# Side-chain swaps in an antibody Fv against RsfS

The target was ribosomal silencing factor RsfS from Bacteria division WOR-3: MLDNNLVTNSEILAKKLAALIEEKKGGDVLVFDLRGLSPIADFFVIATALSDVHVKTIANHISERESPQHIEGLTAATWVLLDFIDVVVHIFSRDAREFYGLERLWGDAPRVEYG

The starting Fv, numbered sequentially along each chain, was: VH: EVQLVQSGAEVKKPGSSVKVSCKASGGTFRDSAISWVRQAPGQGLEWMGGIIIIFGVANYAQKFQGRVTITADESTSTAYMELSSLRSEDTAVYYCARMMYLTADIDSWGQGTLVTVSS VL: NFMLTQPHSVSESPGKTVTISCTRSSGSIGRKFVYWYQQRPGSAPTTVIYRDDKRPSGVPDRFSGSIDSSSNSASLTISGLKTEDEADYYCQSHGPFGIYLVFGGGTKLTVL

Predicted complex (target, then binder):
């Protein structure tokens, strides 16, 4: 009973981060499982915010509860990356998310059910 | 505007290794991914692998897994590709290409580095 | 795992229109963006189309890209052919996760 019983700290963290984003009304939250597919990370968590202020609100809410190793993009806040080593969170304005076509780029990964 | 300048041509013996550099200027290196693409004489473009600078994580084409190592040095804005156990069929022009990490649109190519493997 | 297949060569006269196909072997062509590169002898490739149908600054509007879901292919169309268009053309798409690149085999365009 080891393969399913090895729910990793990264999967738990990814689900927690998705929930934290939803607590601050982040939209279109997706969790991609990259394990066995890419060495980049175990999971990506992707979300949409309504404004730069909303991006900052979500990012700060997360940072108060989980300590990222690195944050990029917080000043402009059109795309913020929070790096938790095994989990990477991307928070976008709506325009940035639509412009980059993220579902086309990353959509081959399995989606994680959470909640 | 990002410019990529690669190291000069090399002549190598079979069984040796080569390390090609790719120095970026202009733009932001940290938000880049750098791909390595080779082209044997008279042949098409062949992706070898790439590295996402901010994470320091490289991915490789299956054909090259175990023979290629891709690294980067943020302090010098330089990416490297090292190919080991060289064979004559590794004779090619080796290109680096820069893309924005998340979009993966190639927006700049290096000038190419000819590596000739001969006995 | 998929391949992008292009014709080995095409030729056409100055002033005419040529279309270069790029057919995806498995999975839908529309799931990932398609890119087109021009390469002249002795030079690095340059982008002529990105994200299916967009032109970088400086690329003439006689270059256009399109997607055909029914044939599972992308096309580069060059109208008003000029002798300077004589080059190799490569299509490219992404494998999983965007960092993995897949190139077509290339098409030599001859302008006679």

Every structure and binding outcome here came from prediction, not measurement.

## CDR-H1 and the target's sheet

The first trial was VH D31T, in a starting Fv that could not be placed reliably on the target. The swap was predicted to strengthen the association, and this variant became the parent sequence. The threonine lay against target E72 and W79, so removing a negative charge beside the glutamate probably helped.

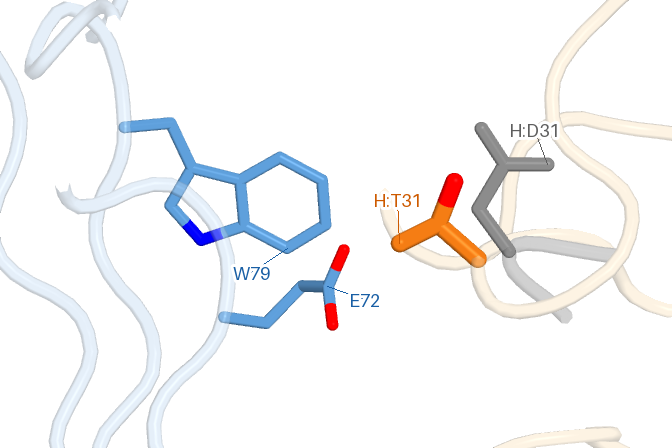
VH D31T with target E72 and W79, showing the old side chain in gray, the new one in orange and target residues in blue. These views use one predicted model apiece and draw its polar contacts as dashes; some don't hold up in repeat predictions, and the text doesn't count them.

## VL and the helical patch

The next trial was VL R51S/G98R. VL R51 had touched target F99 and hydrogen-bonded to its backbone, while VL G98 grazed target L105. In this binder, the pair greatly impaired predicted binding. No dependable pose remained; a lost hydrogen bond or crowding by the new arginine could have been responsible.

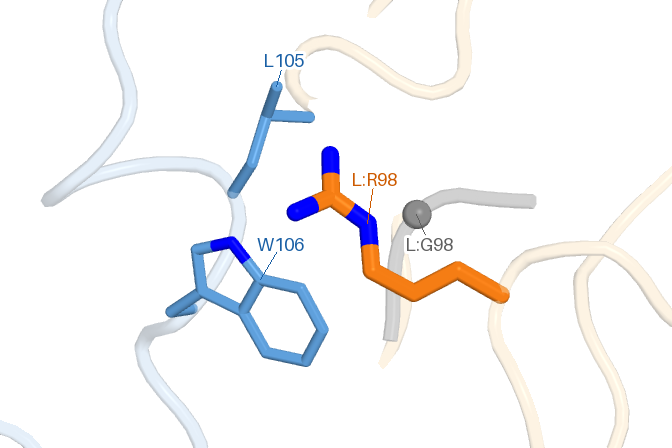
VL G98R with target L105 and W106.

VL H94W/P96H replaced a histidine resting on target L105 and a proline skimming target L105 and D108. The variant was predicted to associate far less readily than the parent sequence. It could not be placed reliably, perhaps because the larger rings distorted CDR-L3.

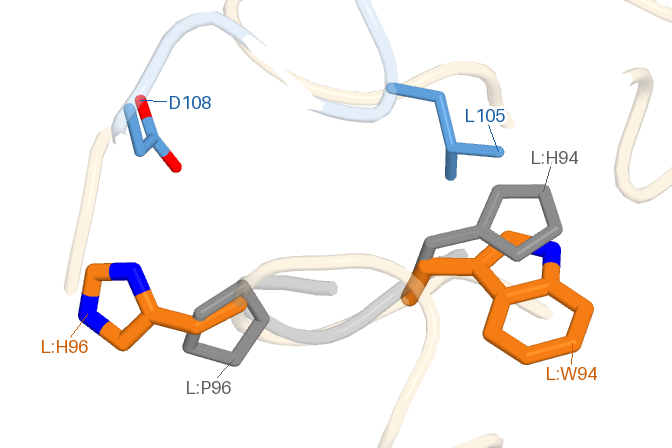
VL H94W/P96H with target L105 and D108.

VL H94I changed only the histidine against target L105. Relative to the parent sequence, it weakened the computed association. Isoleucine still met that leucine, so the contacts did not explain the loss.

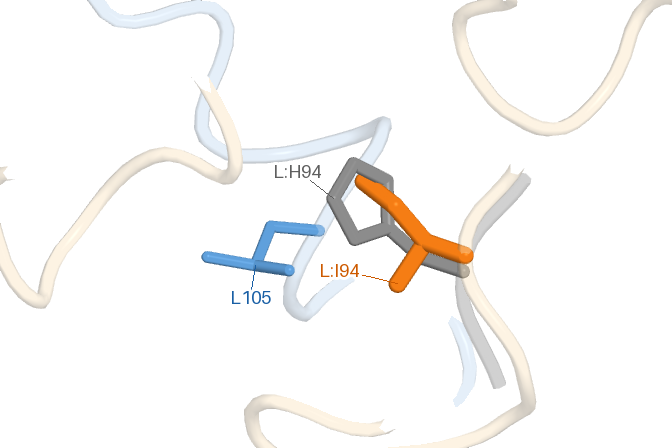
VL H94I with target L105.

VL H94N put a smaller polar residue at the same contact, and impaired predicted binding. Asparagine only brushed target L105. VH Y101 gained target W106, but VH T31 lost target E72 and VH I54 lost target H70. Since both hydrophobic and polar replacements fell short, histidine's particular shape probably mattered.

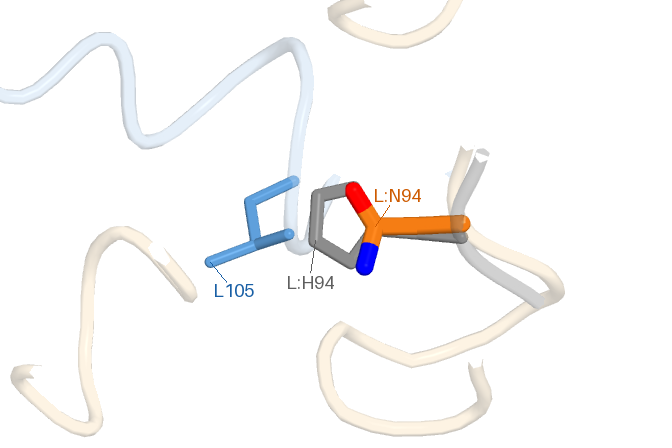
VL H94N with target L105.

## The charged contacts

VH R30Q came with VL R51I. VH R30 had formed a salt bridge with target E72 and both packed against and hydrogen-bonded to target H70; VL R51 had held the backbone of target F99. This variant was expected to associate much less readily than the parent sequence. No reliable pose emerged, plausibly because two polar anchors went at once.

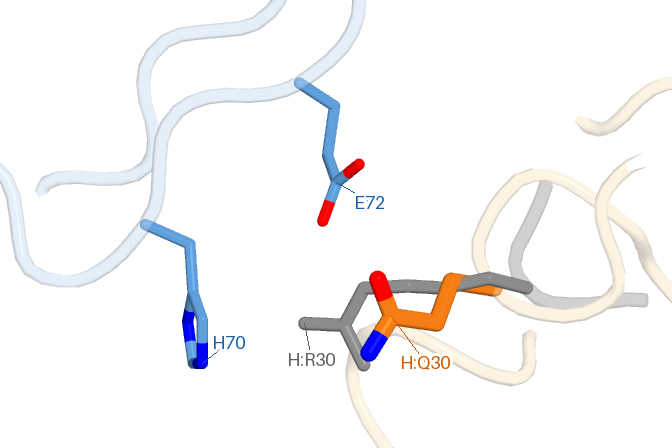
VH R30Q with target H70 and E72.

VH R30T/I54W exchanged the same VH arginine and an isoleucine lying against target H70 and L81. Together they weakened the modelled association. Tryptophan kept both neighbors, reached target E72 and hydrogen-bonded to target D83, while threonine made no lasting contact. The arginine's loss may have outweighed those gains, although the tryptophan was not tested alone.

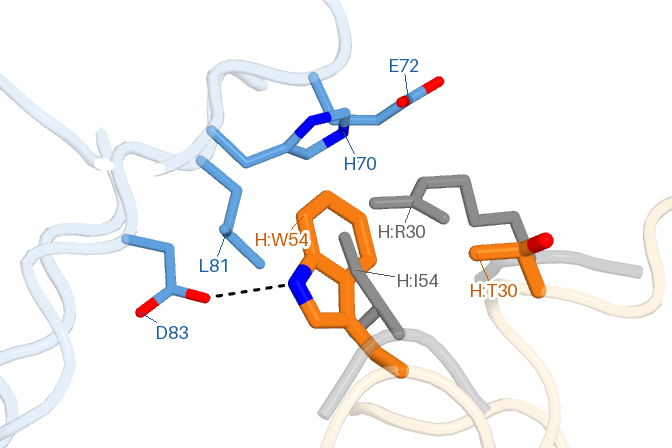
VH R30T/I54W with target H70, E72, L81 and D83.

In VL K32D/P96M, the old lysine had salt-bridged target D108 and hydrogen-bonded to the backbone of target R104 and L105; the proline had made only glancing contacts. These swaps impaired predicted binding. Methionine settled against target D108, but aspartate merely grazed target R104. Reversing the charge near an acidic partner was the likelier cost.

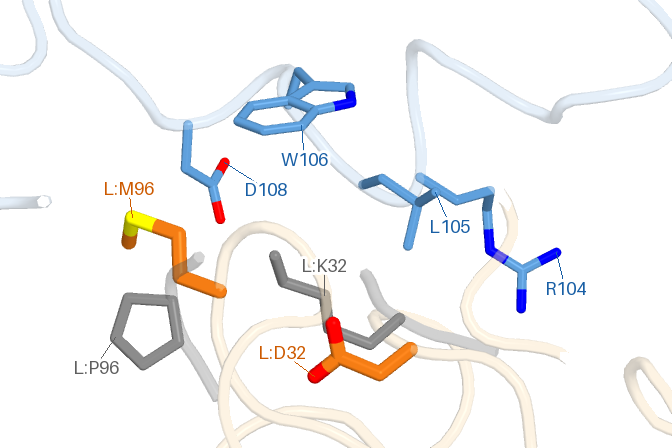
VL K32D/P96M with target R104, L105, W106 and D108.

VH R30E changed just the arginine that held target H70 and E72. The variant was predicted to associate less readily than the parent sequence. Glutamate scarcely reached target E72, and VH T31 lost that contact too, consistent with repulsion replacing a salt bridge.

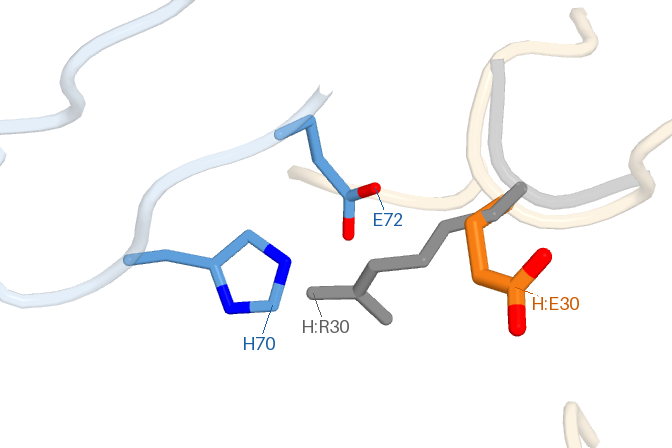
VH R30E with target H70 and E72.

## CDR-H3 and the neighboring VL loops

VH M100D was paired with VL F97I. The methionine had rested on target Y100, and the phenylalanine on target L34, L37, W106 and A109. Relative to the parent sequence, the pair strengthened the predicted association, and both swaps were kept. Aspartate only brushed target Y100, while isoleucine met target L37, S38 and W106. VH F55 gained target L81, and VH L102 traded target H90 for Y100; packing of VH R30 on target H70 and VH T31 on target E72 was lost. The Fv may have settled into a better fit, but neither swap could be credited alone.

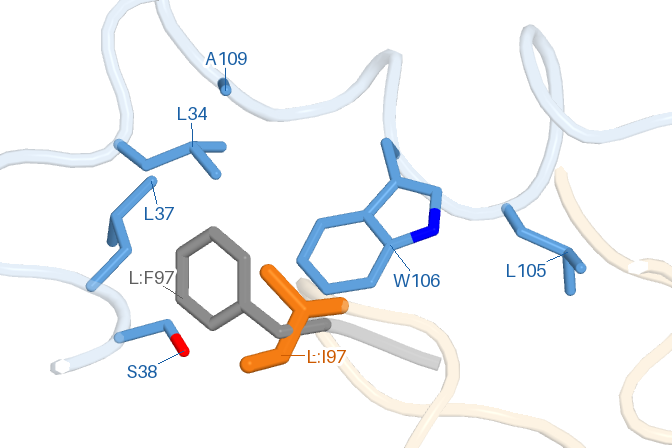
VL F97I with target L34, L37, S38, L105, W106 and A109.

The next trial combined VH M99S with VL R31T. The methionine had no persistent target contact, while the arginine had salt-bridged target D108. Introduced together, they improved computed binding and were carried forward. Serine also stayed off the target, and threonine just grazed target R104 and D108. The contacts did not explain the gain, though that salt bridge appeared dispensable here.

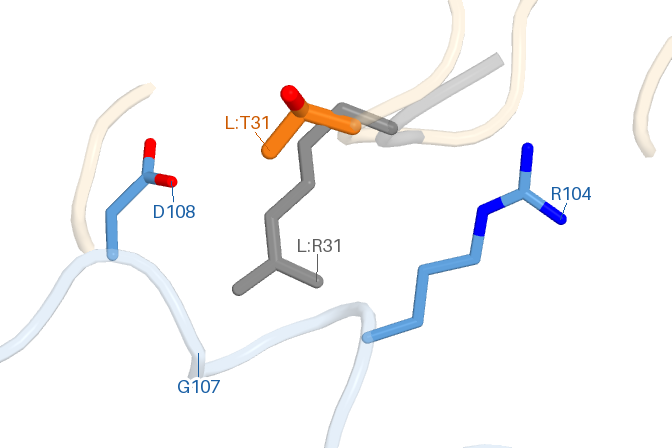
VL R31T with target R104, G107 and D108.

VH L102V came with VL G30Y. The leucine had nestled among target W79, F92, Y100 and L102, and the glycine's backbone had hydrogen-bonded to target R104. The variant was predicted to associate far less readily than the parent sequence. Tyrosine kept the backbone bond, but valine fell short of target L102, and VH F55 lost target L81. Meanwhile VH Y101 gained target W79 and L81, and VL R51 bonded to the backbone of target Y100. An underfilled hydrophobic patch or strain from replacing glycine could have caused the drop.

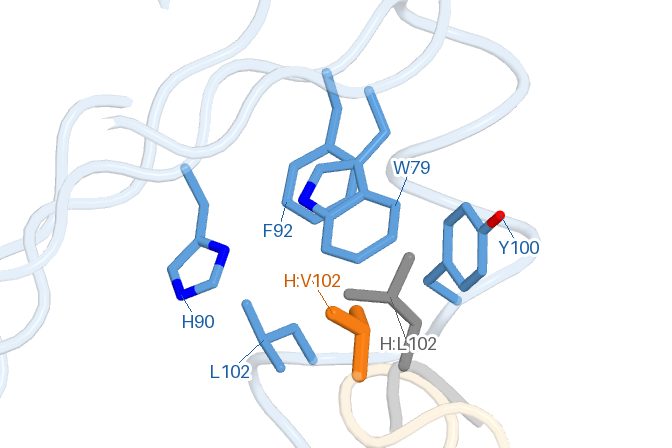
VH L102V with target W79, H90, F92, Y100 and L102.

VH T31D with VL I97F restored two starting residues. The threonine had touched target W79, and the isoleucine target L37, S38 and W106. The pair greatly weakened the modelled association and left no trustworthy pose. Aspartate was the stronger suspect, since earlier designs had docked with this phenylalanine, but the trial did not separate them.

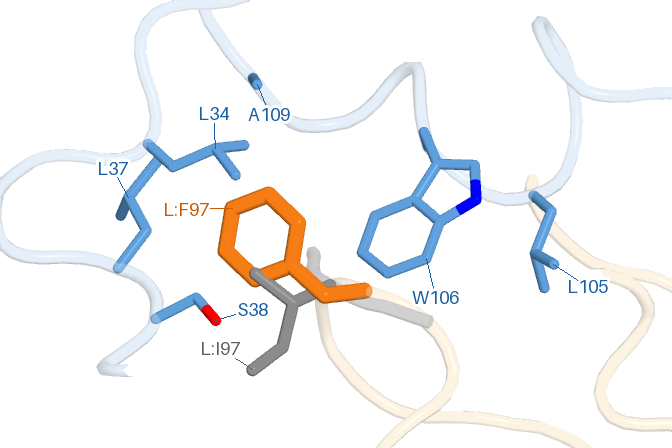
VL I97F with target L34, L37, S38, L105, W106 and A109.

VH I106F enlarged a residue with no lasting target contact. In this binder, it severely impaired predicted binding. Phenylalanine likewise stayed off the target, yet VH N59 lost its hydrogen bond to target S38 and VH F55 gained target D83. The effect was presumably indirect, perhaps through altered packing beneath CDR-H3.

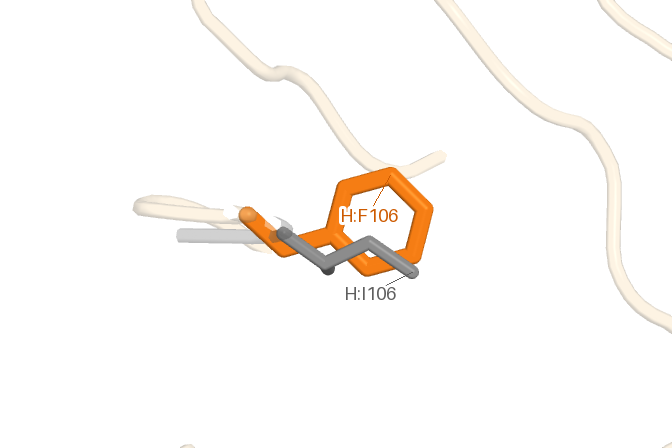
VH I106F, with no target residue close enough to be drawn.

## The interface as a whole

The best design carried VH D31T/M99S/M100D and VL R31T/F97I. It was predicted to bind far better than the starting Fv, with moderate confidence in the modelled interface.

Its sequence was: VH: EVQLVQSGAEVKKPGSSVKVSCKASGGTFRTSAISWVRQAPGQGLEWMGGIIIIFGVANYAQKFQGRVTITADESTSTAYMELSSLRSEDTAVYYCARSDYLTADIDSWGQGTLVTVSS VL: NFMLTQPHSVSESPGKTVTISCTRSSGSIGTKFVYWYQQRPGSAPTTVIYRDDKRPSGVPDRFSGSIDSSSNSASLTISGLKTEDEADYYCQSHGPIGIYLVFGGGTKLTVL

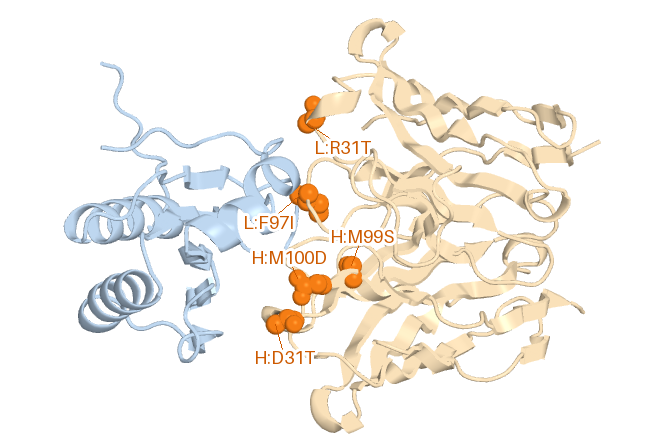
The whole final complex, with the target pale blue, the binder pale orange and side chains that differ from the start as orange spheres.

The predictions favored a hydrophobic center with polar anchors around it. VH I54 and F55 covered the sheet around target L81, and leucine at VH 102 spanned target W79, F92, Y100 and L102. Histidine at VL 94 was preferred against target L105, while isoleucine at VL 97, adopted as half of a pair, fitted beside target L37 and W106.

Around that center, the models favored arginine at VH 30 for target H70 and E72, neutral threonine at VH 31, and probably lysine at VL 32 for target D108. Hydrogen bonds ran from VH N59, VH Y101 and VL R51 to target S38, H90 and the F99 backbone, respectively.

The predictions argued against acidic residues at VH 30 or 31, replacing VL H94, and phenylalanine at VH 106. Less certainly, because those swaps came in pairs, they also disfavored aspartate at VL 32, losing VL R51, shortening VH L102, and bulky replacements for VL G30 or G98.